Editing a nanobody against a bacterial DUF3574 protein

The target is a bacterial protein containing a DUF3574 domain. The binding site spans several of its strands and loops, and mixes aromatic and charged side chains.

Target sequence: MTKELAEQLGARKNASTLLVLFIPSVDRYGVAIDQDAWVERALSFLGSAFGGATAFPQAKGVWRDDGRNAELVFDAPVIVNCYTSETLIEQEIDSLRAFLLEMGSETRQGAVGLVIDRDYLEIEFPLENDPHG

Starting nanobody: EVQLQASGGGFVQPGGSLRLSCAASGATSNIYTMGWFRQAPGKEREFVSAIERRDPSYHYYADSVKGRFTISRDNSKNTVYLQMNSLRAEDTATYYCAWEEKGGRYAHFDYWGQGTQVTVSS

This is the structural model for those sequences.
Amino acid sequence: MTKELAEQLGARKNASTLLVLFIPSVDRYGVAIDQDAWVERALSFLGSAFGGATAFPQAKGVWRDDGRNAELVFDAPVIVNCYTSETLIEQEIDSLRAFLLEMGSETRQGAVGLVIDRDYLEIEFPLENDPHG
Amino acid sequence: EVQLQASGGGFVQPGGSLRLSCAASGATSNIYTMGWFRQAPGKEREFVSAIERRDPSYHYYADSVKGRFTISRDNSKNTVYLQMNSLRAEDTATYYCAWEEKGGRYAHFDYWGQGTQVTVSS
């Protein structure tokens, strides 16, 4: 029989879902963006929508570009953690999407990523409104 | 296959202006972005400016040239332009045009011109 870990710690369970945003340091052309301003905007949005968030110091990251002969691409994101619930994410999904789309568009990203618990999700740009010629 | 020809470079005094052109021949229907890069002696090639083929309101500048350089294009002539105003000695470089066939997470320029020399000296 498994006891709930929060009860064993004498703790109140306050959140059940981890939401992670990645704030880029450069656009898709390698041109610096105002990362500090976007970190502040992310904290303000997540705080208002979900009750709180924590931004970490700038990180070092790497990903493999399989479309370019497995070349390694390095970046310097700021990671922003937000503890929330699936219910609140569902309630705020339109505002979360709007924030991600605004960030991706205004900072000229090829893609914007986020994590919900263990799932990495990616929004690619340009959005599917390409005028067919 | 797309072939690019850059032109318009020259010698100019500080504060002067130049206009670069990059004309393309070949199949251009799949071009996503058209851009300019520059390389000064002893330095790495650097991004200068880019403009999207489909919507010219989507254009971008390196911080070092913002407010002084203007990118534009004329799709009917398959040509991209770079108007360079208020030129400085540090703008001296070989300027290359480059065109990206497909979009993606990071820009990947598939076609490159030969380059045109810009020299800004007193």

Both chains are numbered sequentially, with no antibody numbering scheme. All structures and binding effects described here are predictions, not measurements. Each trial edits the baseline, meaning the best design so far, and is compared with it.

1. Is there any binding benefit from F109L? None; it is a predicted liability. The binder's Phe109, in the CDR3 loop, rests against the target's Tyr29. With leucine there, no reliable binding arrangement emerges, so the new contacts are unknown. A flat aromatic ring may suit the tyrosine better than a smaller, branched side chain. Phe109 stays.

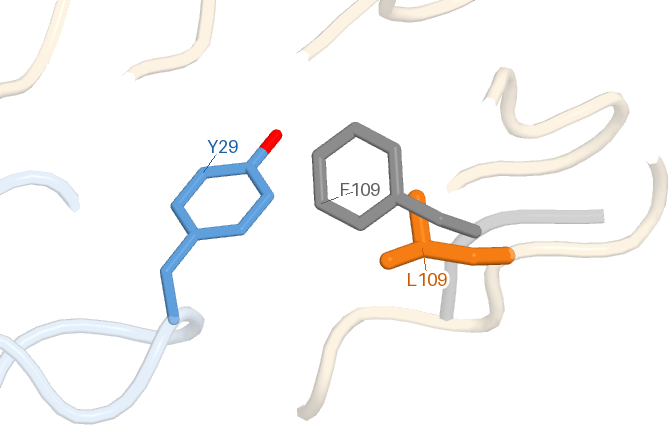
F109L beside the target's Tyr29, with the old side chain in gray, the new one in orange and the target in blue. Throughout, dashed lines are the polar contacts of just the one model drawn; a bond that most other predictions lack is treated as absent in the text.

2. Is T33R an upgrade? No, it is predicted to be a large downgrade. Thr33, in the binder's CDR1, touches and hydrogen-bonds to the target's Tyr29, while the arginine variant cannot be placed with confidence. The target's Arg28 lies nearby, so a long, positive side chain plausibly brings both repulsion and crowding. The edit is dropped.

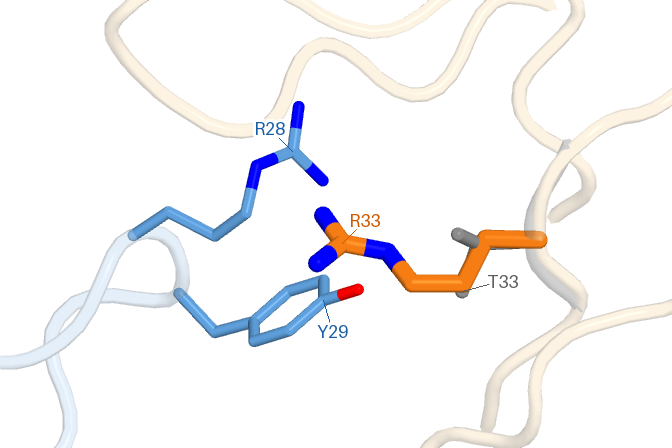
T33R near the target's Arg28 and Tyr29, with the variant laid onto the earlier design's pose.

3. Is binding impaired by Y32F/E52N/R54N? Not at all; predicted binding is enhanced. In CDR1, Phe32 keeps the tyrosine's contacts with the target's Arg28 and Pro126. In CDR2, Asn52 reaches Pro126, where glutamate had no steady partner, while Asn54 gives up arginine's Pro126 contact and its salt bridge to the target's Asp130. The binder's unedited Tyr58 now settles against the target's Phe125 and Pro126. Better packing around this loop may outweigh the lost bridge, though no single edit can be credited. All three enter the baseline.

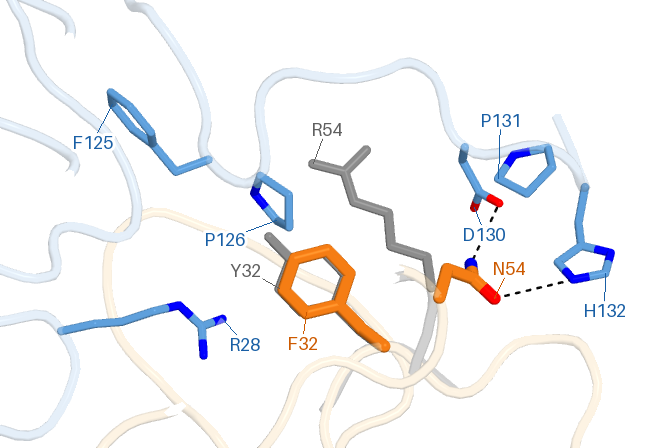
Y32F and R54N near the target's Arg28, Phe125, Pro126 and Asp130, with the old binder laid onto the new pose.

4. If the Y106W variant were made, would it lose grip on the target? No, its predicted grip stays about the same. Tyr106, in the binder's CDR3, leans on the target's Val73. Tryptophan keeps that contact, extends to the target's Trp63 and Asp75, and forms a backbone hydrogen bond to Arg28. The added contacts bring no clear gain, for reasons they do not reveal, and Tyr106 is retained.

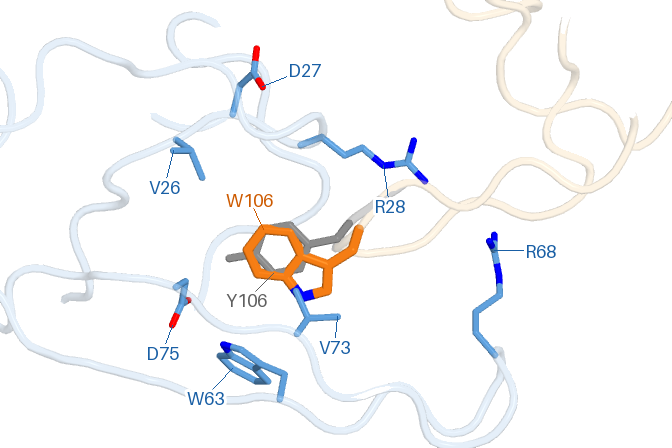
Y106W among the target's Arg28, Trp63, Val73 and Asp75.

5. Does Y106R bring any binding benefit? The prediction shows little benefit or harm. Arginine leaves the target's Val73 and lies against its Arg28 and Trp63 instead. Since a charged chain serves about as well as a ring, this position seems to have room for alternatives. The baseline is unchanged.

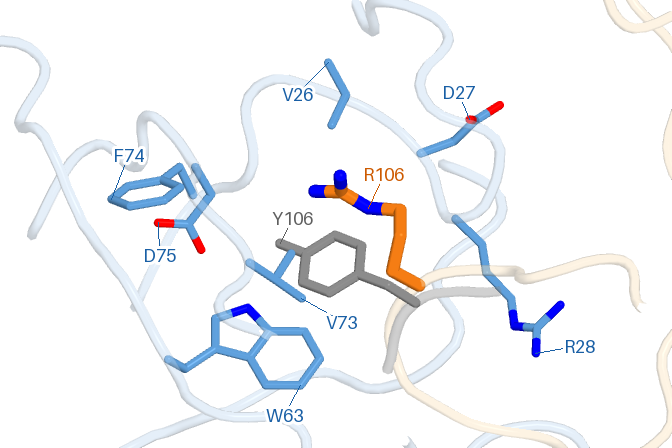
Y106R near the target's Arg28, Trp63 and Val73.

6. Is Y58V/G104S/A107G an upgrade? No, it is a steep predicted downgrade. In the baseline, Tyr58 covers the target's Phe125 and Pro126, while CDR3's Gly104 and Ala107 both hydrogen-bond through their backbones to its Arg28. Ala107 also touches the target's Tyr29 and bonds to Arg68. The variant has no dependable placement. Valine removes a broad ring, and moving a glycine could reshape CDR3, but these effects cannot be separated. None of the edits is kept.

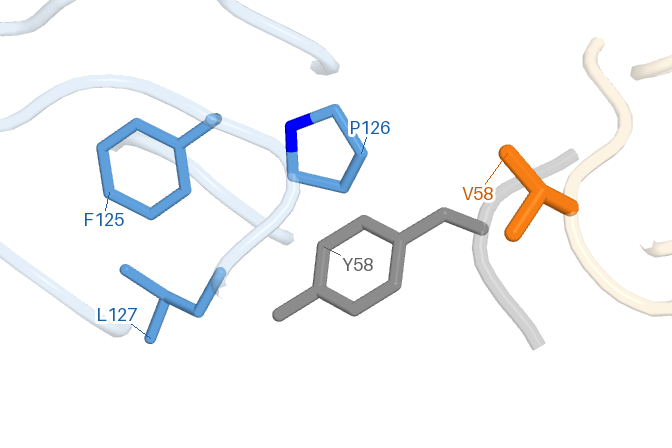
Y58V beside the target's Phe125, Pro126 and Leu127.

7. Is binding impaired by R105F? Yes, it is predicted to be impaired. The binder's Arg105, in CDR3, lies against the target's Trp63 and Ala111, hydrogen-bonds to Tyr120 and forms a salt bridge with Glu122. Phenylalanine touches Ala111 and Glu122 but can make neither polar bond, and it loses Trp63. This spot probably needs arginine's charged tip as well as its length, so Arg105 stays.

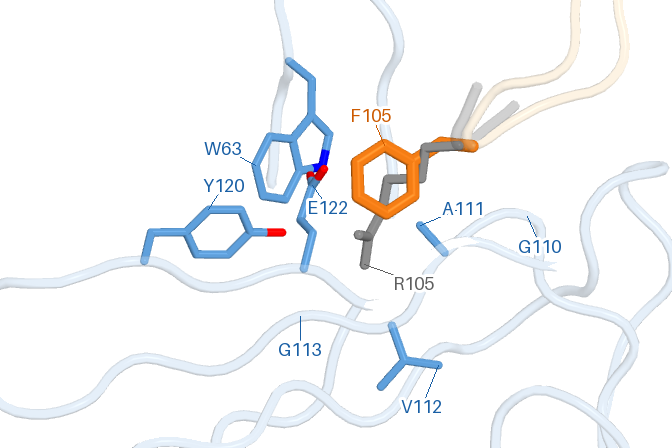
R105F among the target's Trp63, Ala111, Tyr120 and Glu122.

8. Would a Y106L variant lose grip on the target? No, its modelled grip is roughly unchanged. Leucine keeps tyrosine's contact with the target's Val73 and adds Trp63, while the binder's His108 gains a backbone hydrogen bond to the target's Arg68. With tryptophan, arginine and leucine all comparable to tyrosine, this position appears tolerant. The baseline keeps Tyr106.

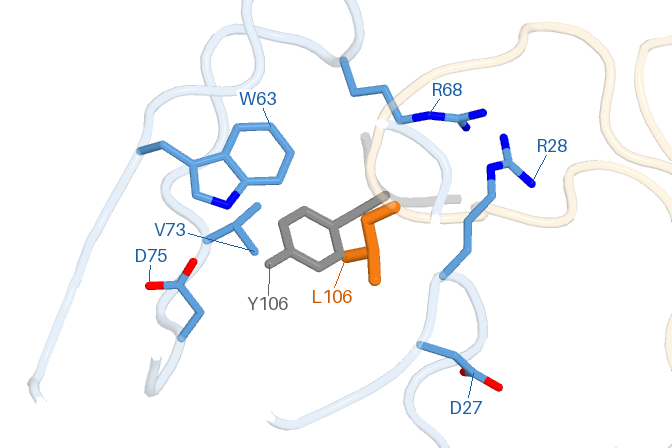
Y106L near the target's Trp63, Arg68 and Val73.

9. Is there any binding benefit from F32E? None; it comes out as a liability in the prediction. The binder's Phe32 touches the target's Arg28 and Pro126, whereas glutamate holds on to neither, despite the arginine's opposite charge. The binder's Tyr106 picks up Arg28, but its Tyr58 loses the target's Phe125. Position 32 seems to need a packing surface more than a charge, and the edit is set aside.

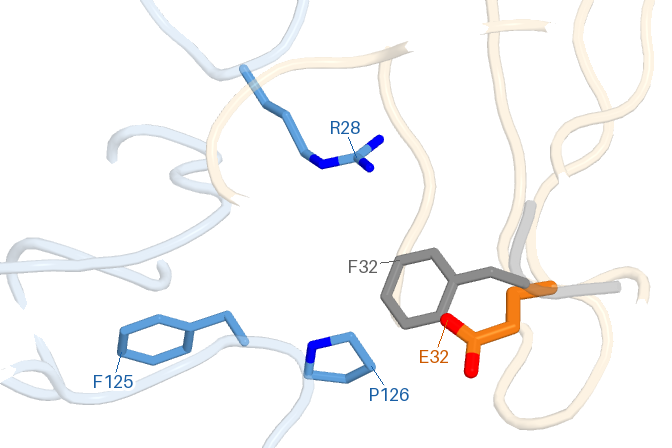
F32E near the target's Arg28, Phe125 and Pro126.

10. Is N52D an upgrade? No, it is a computed downgrade. The binder's Asn52 sits against the target's Pro126, which aspartate only grazes, and the binder's Phe32 loses contact with the target's Arg28. Asparagine and aspartate are nearly the same shape, so the likely cause is a negative charge beside a nonpolar proline ring. That also fits the starting glutamate's lack of steady contact. Asn52 stays.

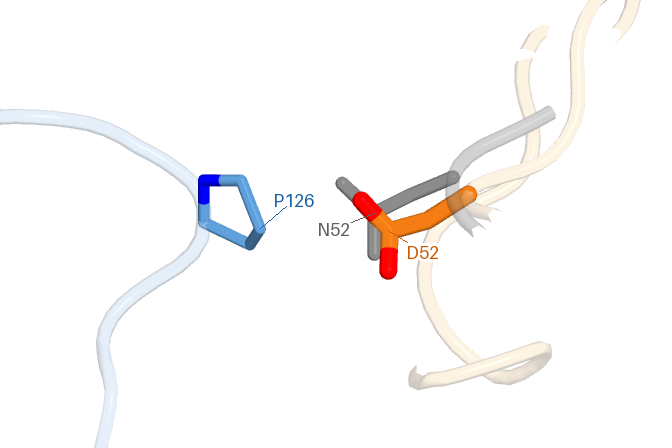
N52D beside the target's Pro126.

11. Is binding impaired by F32I/Y58E/G104P? Yes, severely, according to the prediction. The baseline's Phe32 and Tyr58 both meet the target's Pro126, and its Gly104 makes a backbone hydrogen bond to the target's Arg28. The variant's position on the target is too uncertain to assign contacts. Two aromatic rings disappear, and proline restricts the backbone and removes its amide hydrogen. Any of these could contribute, and all three edits are discarded.

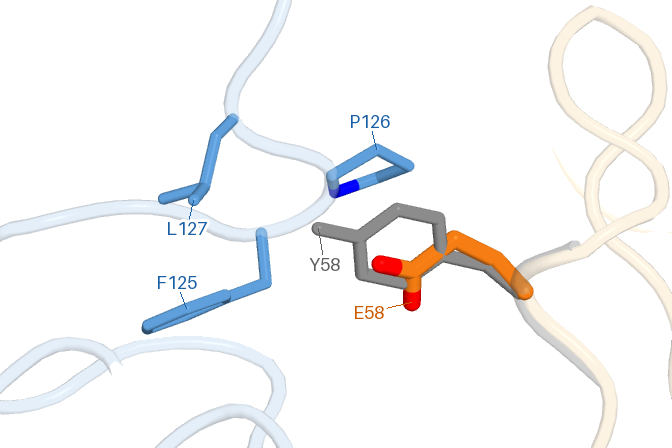
Y58E near the target's Phe125, Pro126 and Leu127, with the variant laid onto the earlier design's pose.

12. If the G103A/A107L/F109I variant were made, would it lose grip? Yes, its grip is expected to loosen. Within CDR3, Ala103 only brushes the target's Arg28, as glycine does. Leu107 keeps the backbone bond to Arg28 and the Tyr29 contact, and adds packing against Arg28, but loses the bond to the target's Arg68. Ile109 lets go of Tyr29. Elsewhere the binder's Tyr106 gains Trp63, while its Phe32, Asn52 and Tyr58 lose Arg28, Pro126 and Phe125, respectively. Losing Phe109 may matter, as in trial 1, but this combination cannot establish that. The baseline stands.

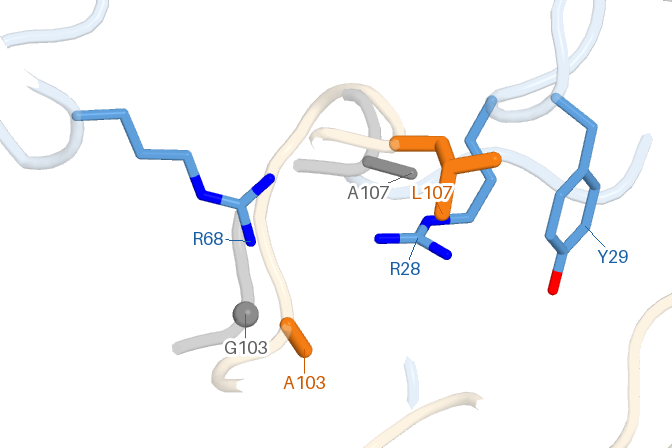
A107L and G103A near the target's Arg28, Tyr29 and Arg68.

13. Is there any binding benefit from G103R? Yes, a predicted benefit. The binder's Gly103 has no side chain and hardly reaches the target's Arg28. Arginine extends to the target's Glu124 and Glu128, forms salt bridges with both and hydrogen-bonds to the backbone of Pro126. The binder's Arg105 also gains a hydrogen bond to the backbone of the target's Ala111. A long, positive side chain appears to exploit an acidic patch that glycine leaves unused. The edit joins the baseline.

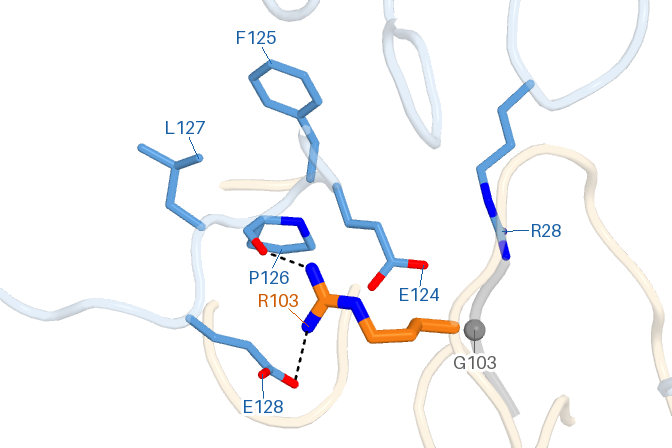
G103R near the target's Glu124, Pro126 and Glu128.

14. Is F32L an upgrade? No, the prediction makes it a downgrade. In the current baseline, Phe32 rests on the target's Pro126, while leucine finds no lasting contact. Together with F32E, this suggests that being nonpolar is not enough: the reach and flat face of an aromatic ring seem to matter against the proline. Phe32 is retained.

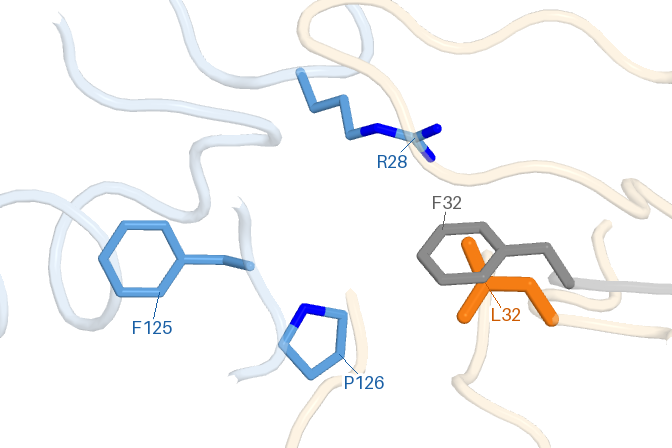
F32L near the target's Arg28, Phe125 and Pro126.

15. Is binding impaired by T33E? Not at all; it is predicted to be enhanced. The binder's Thr33 now only skims the target's Arg28 and Tyr29. Glutamate forms a salt bridge with Arg28, and both touches and hydrogen-bonds to Tyr29. The binder's Tyr58 and Lys102 gain hydrogen bonds to the backbones of the target's Leu127 and Gly67, respectively, and framework Asp63 bridges to the target's Arg108. The binder's Arg103 loses packing against Glu128 but keeps that salt bridge, and Arg105 loses its bond to Ala111. Set beside T33R, the result suggests that position 33 should complement Arg28's positive charge. The edit is kept.

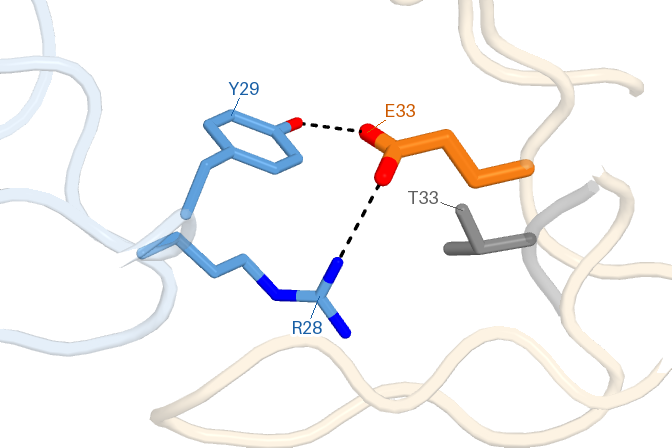
T33E beside the target's Arg28 and Tyr29.

The best design overall carries Y32F/T33E/E52N/R54N/G103R. It is predicted to bind far better than the starting nanobody, and its modelled interface is a confident one.

Final sequence: EVQLQASGGGFVQPGGSLRLSCAASGATSNIFEMGWFRQAPGKEREFVSAINRNDPSYHYYADSVKGRFTISRDNSKNTVYLQMNSLRAEDTATYYCAWEEKRGRYAHFDYWGQGTQVTVSS

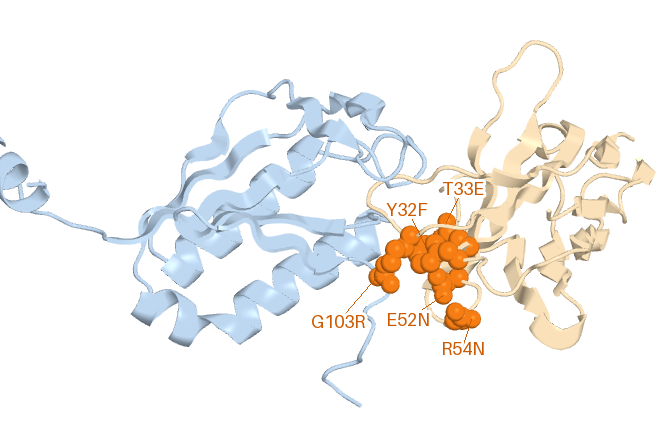
The whole final complex, with the target in pale blue, the binder in pale orange and side chains that differ from the start as orange spheres.

The predictions favor a binder that surrounds the target's Arg28 and Tyr29. Binder residues Glu33 and Glu100 pair with the arginine, and Gly104 and Ala107 hold it through backbone bonds. Phe109 meets the tyrosine, along with Ala50 and framework Phe47 and Tyr60, three positions left untested.

Around the target's Pro126, the favored binder residues are an aromatic ring at 32, neutral asparagine at 52 and probably tyrosine at 58. The target's acidic residues call for arginines, with the binder's Arg103 facing Glu124 and Glu128 and its Arg105 facing Glu122. Binder position 106 accepts varied side chains with little predicted effect.

The predictions argue against arginine at binder position 33, acidic residues at 32 or 52, leucine at 32 or 109, and phenylalanine at 105. Changes at 58, 104 and 107 also warrant caution, although they fare poorly here only in combination with other edits.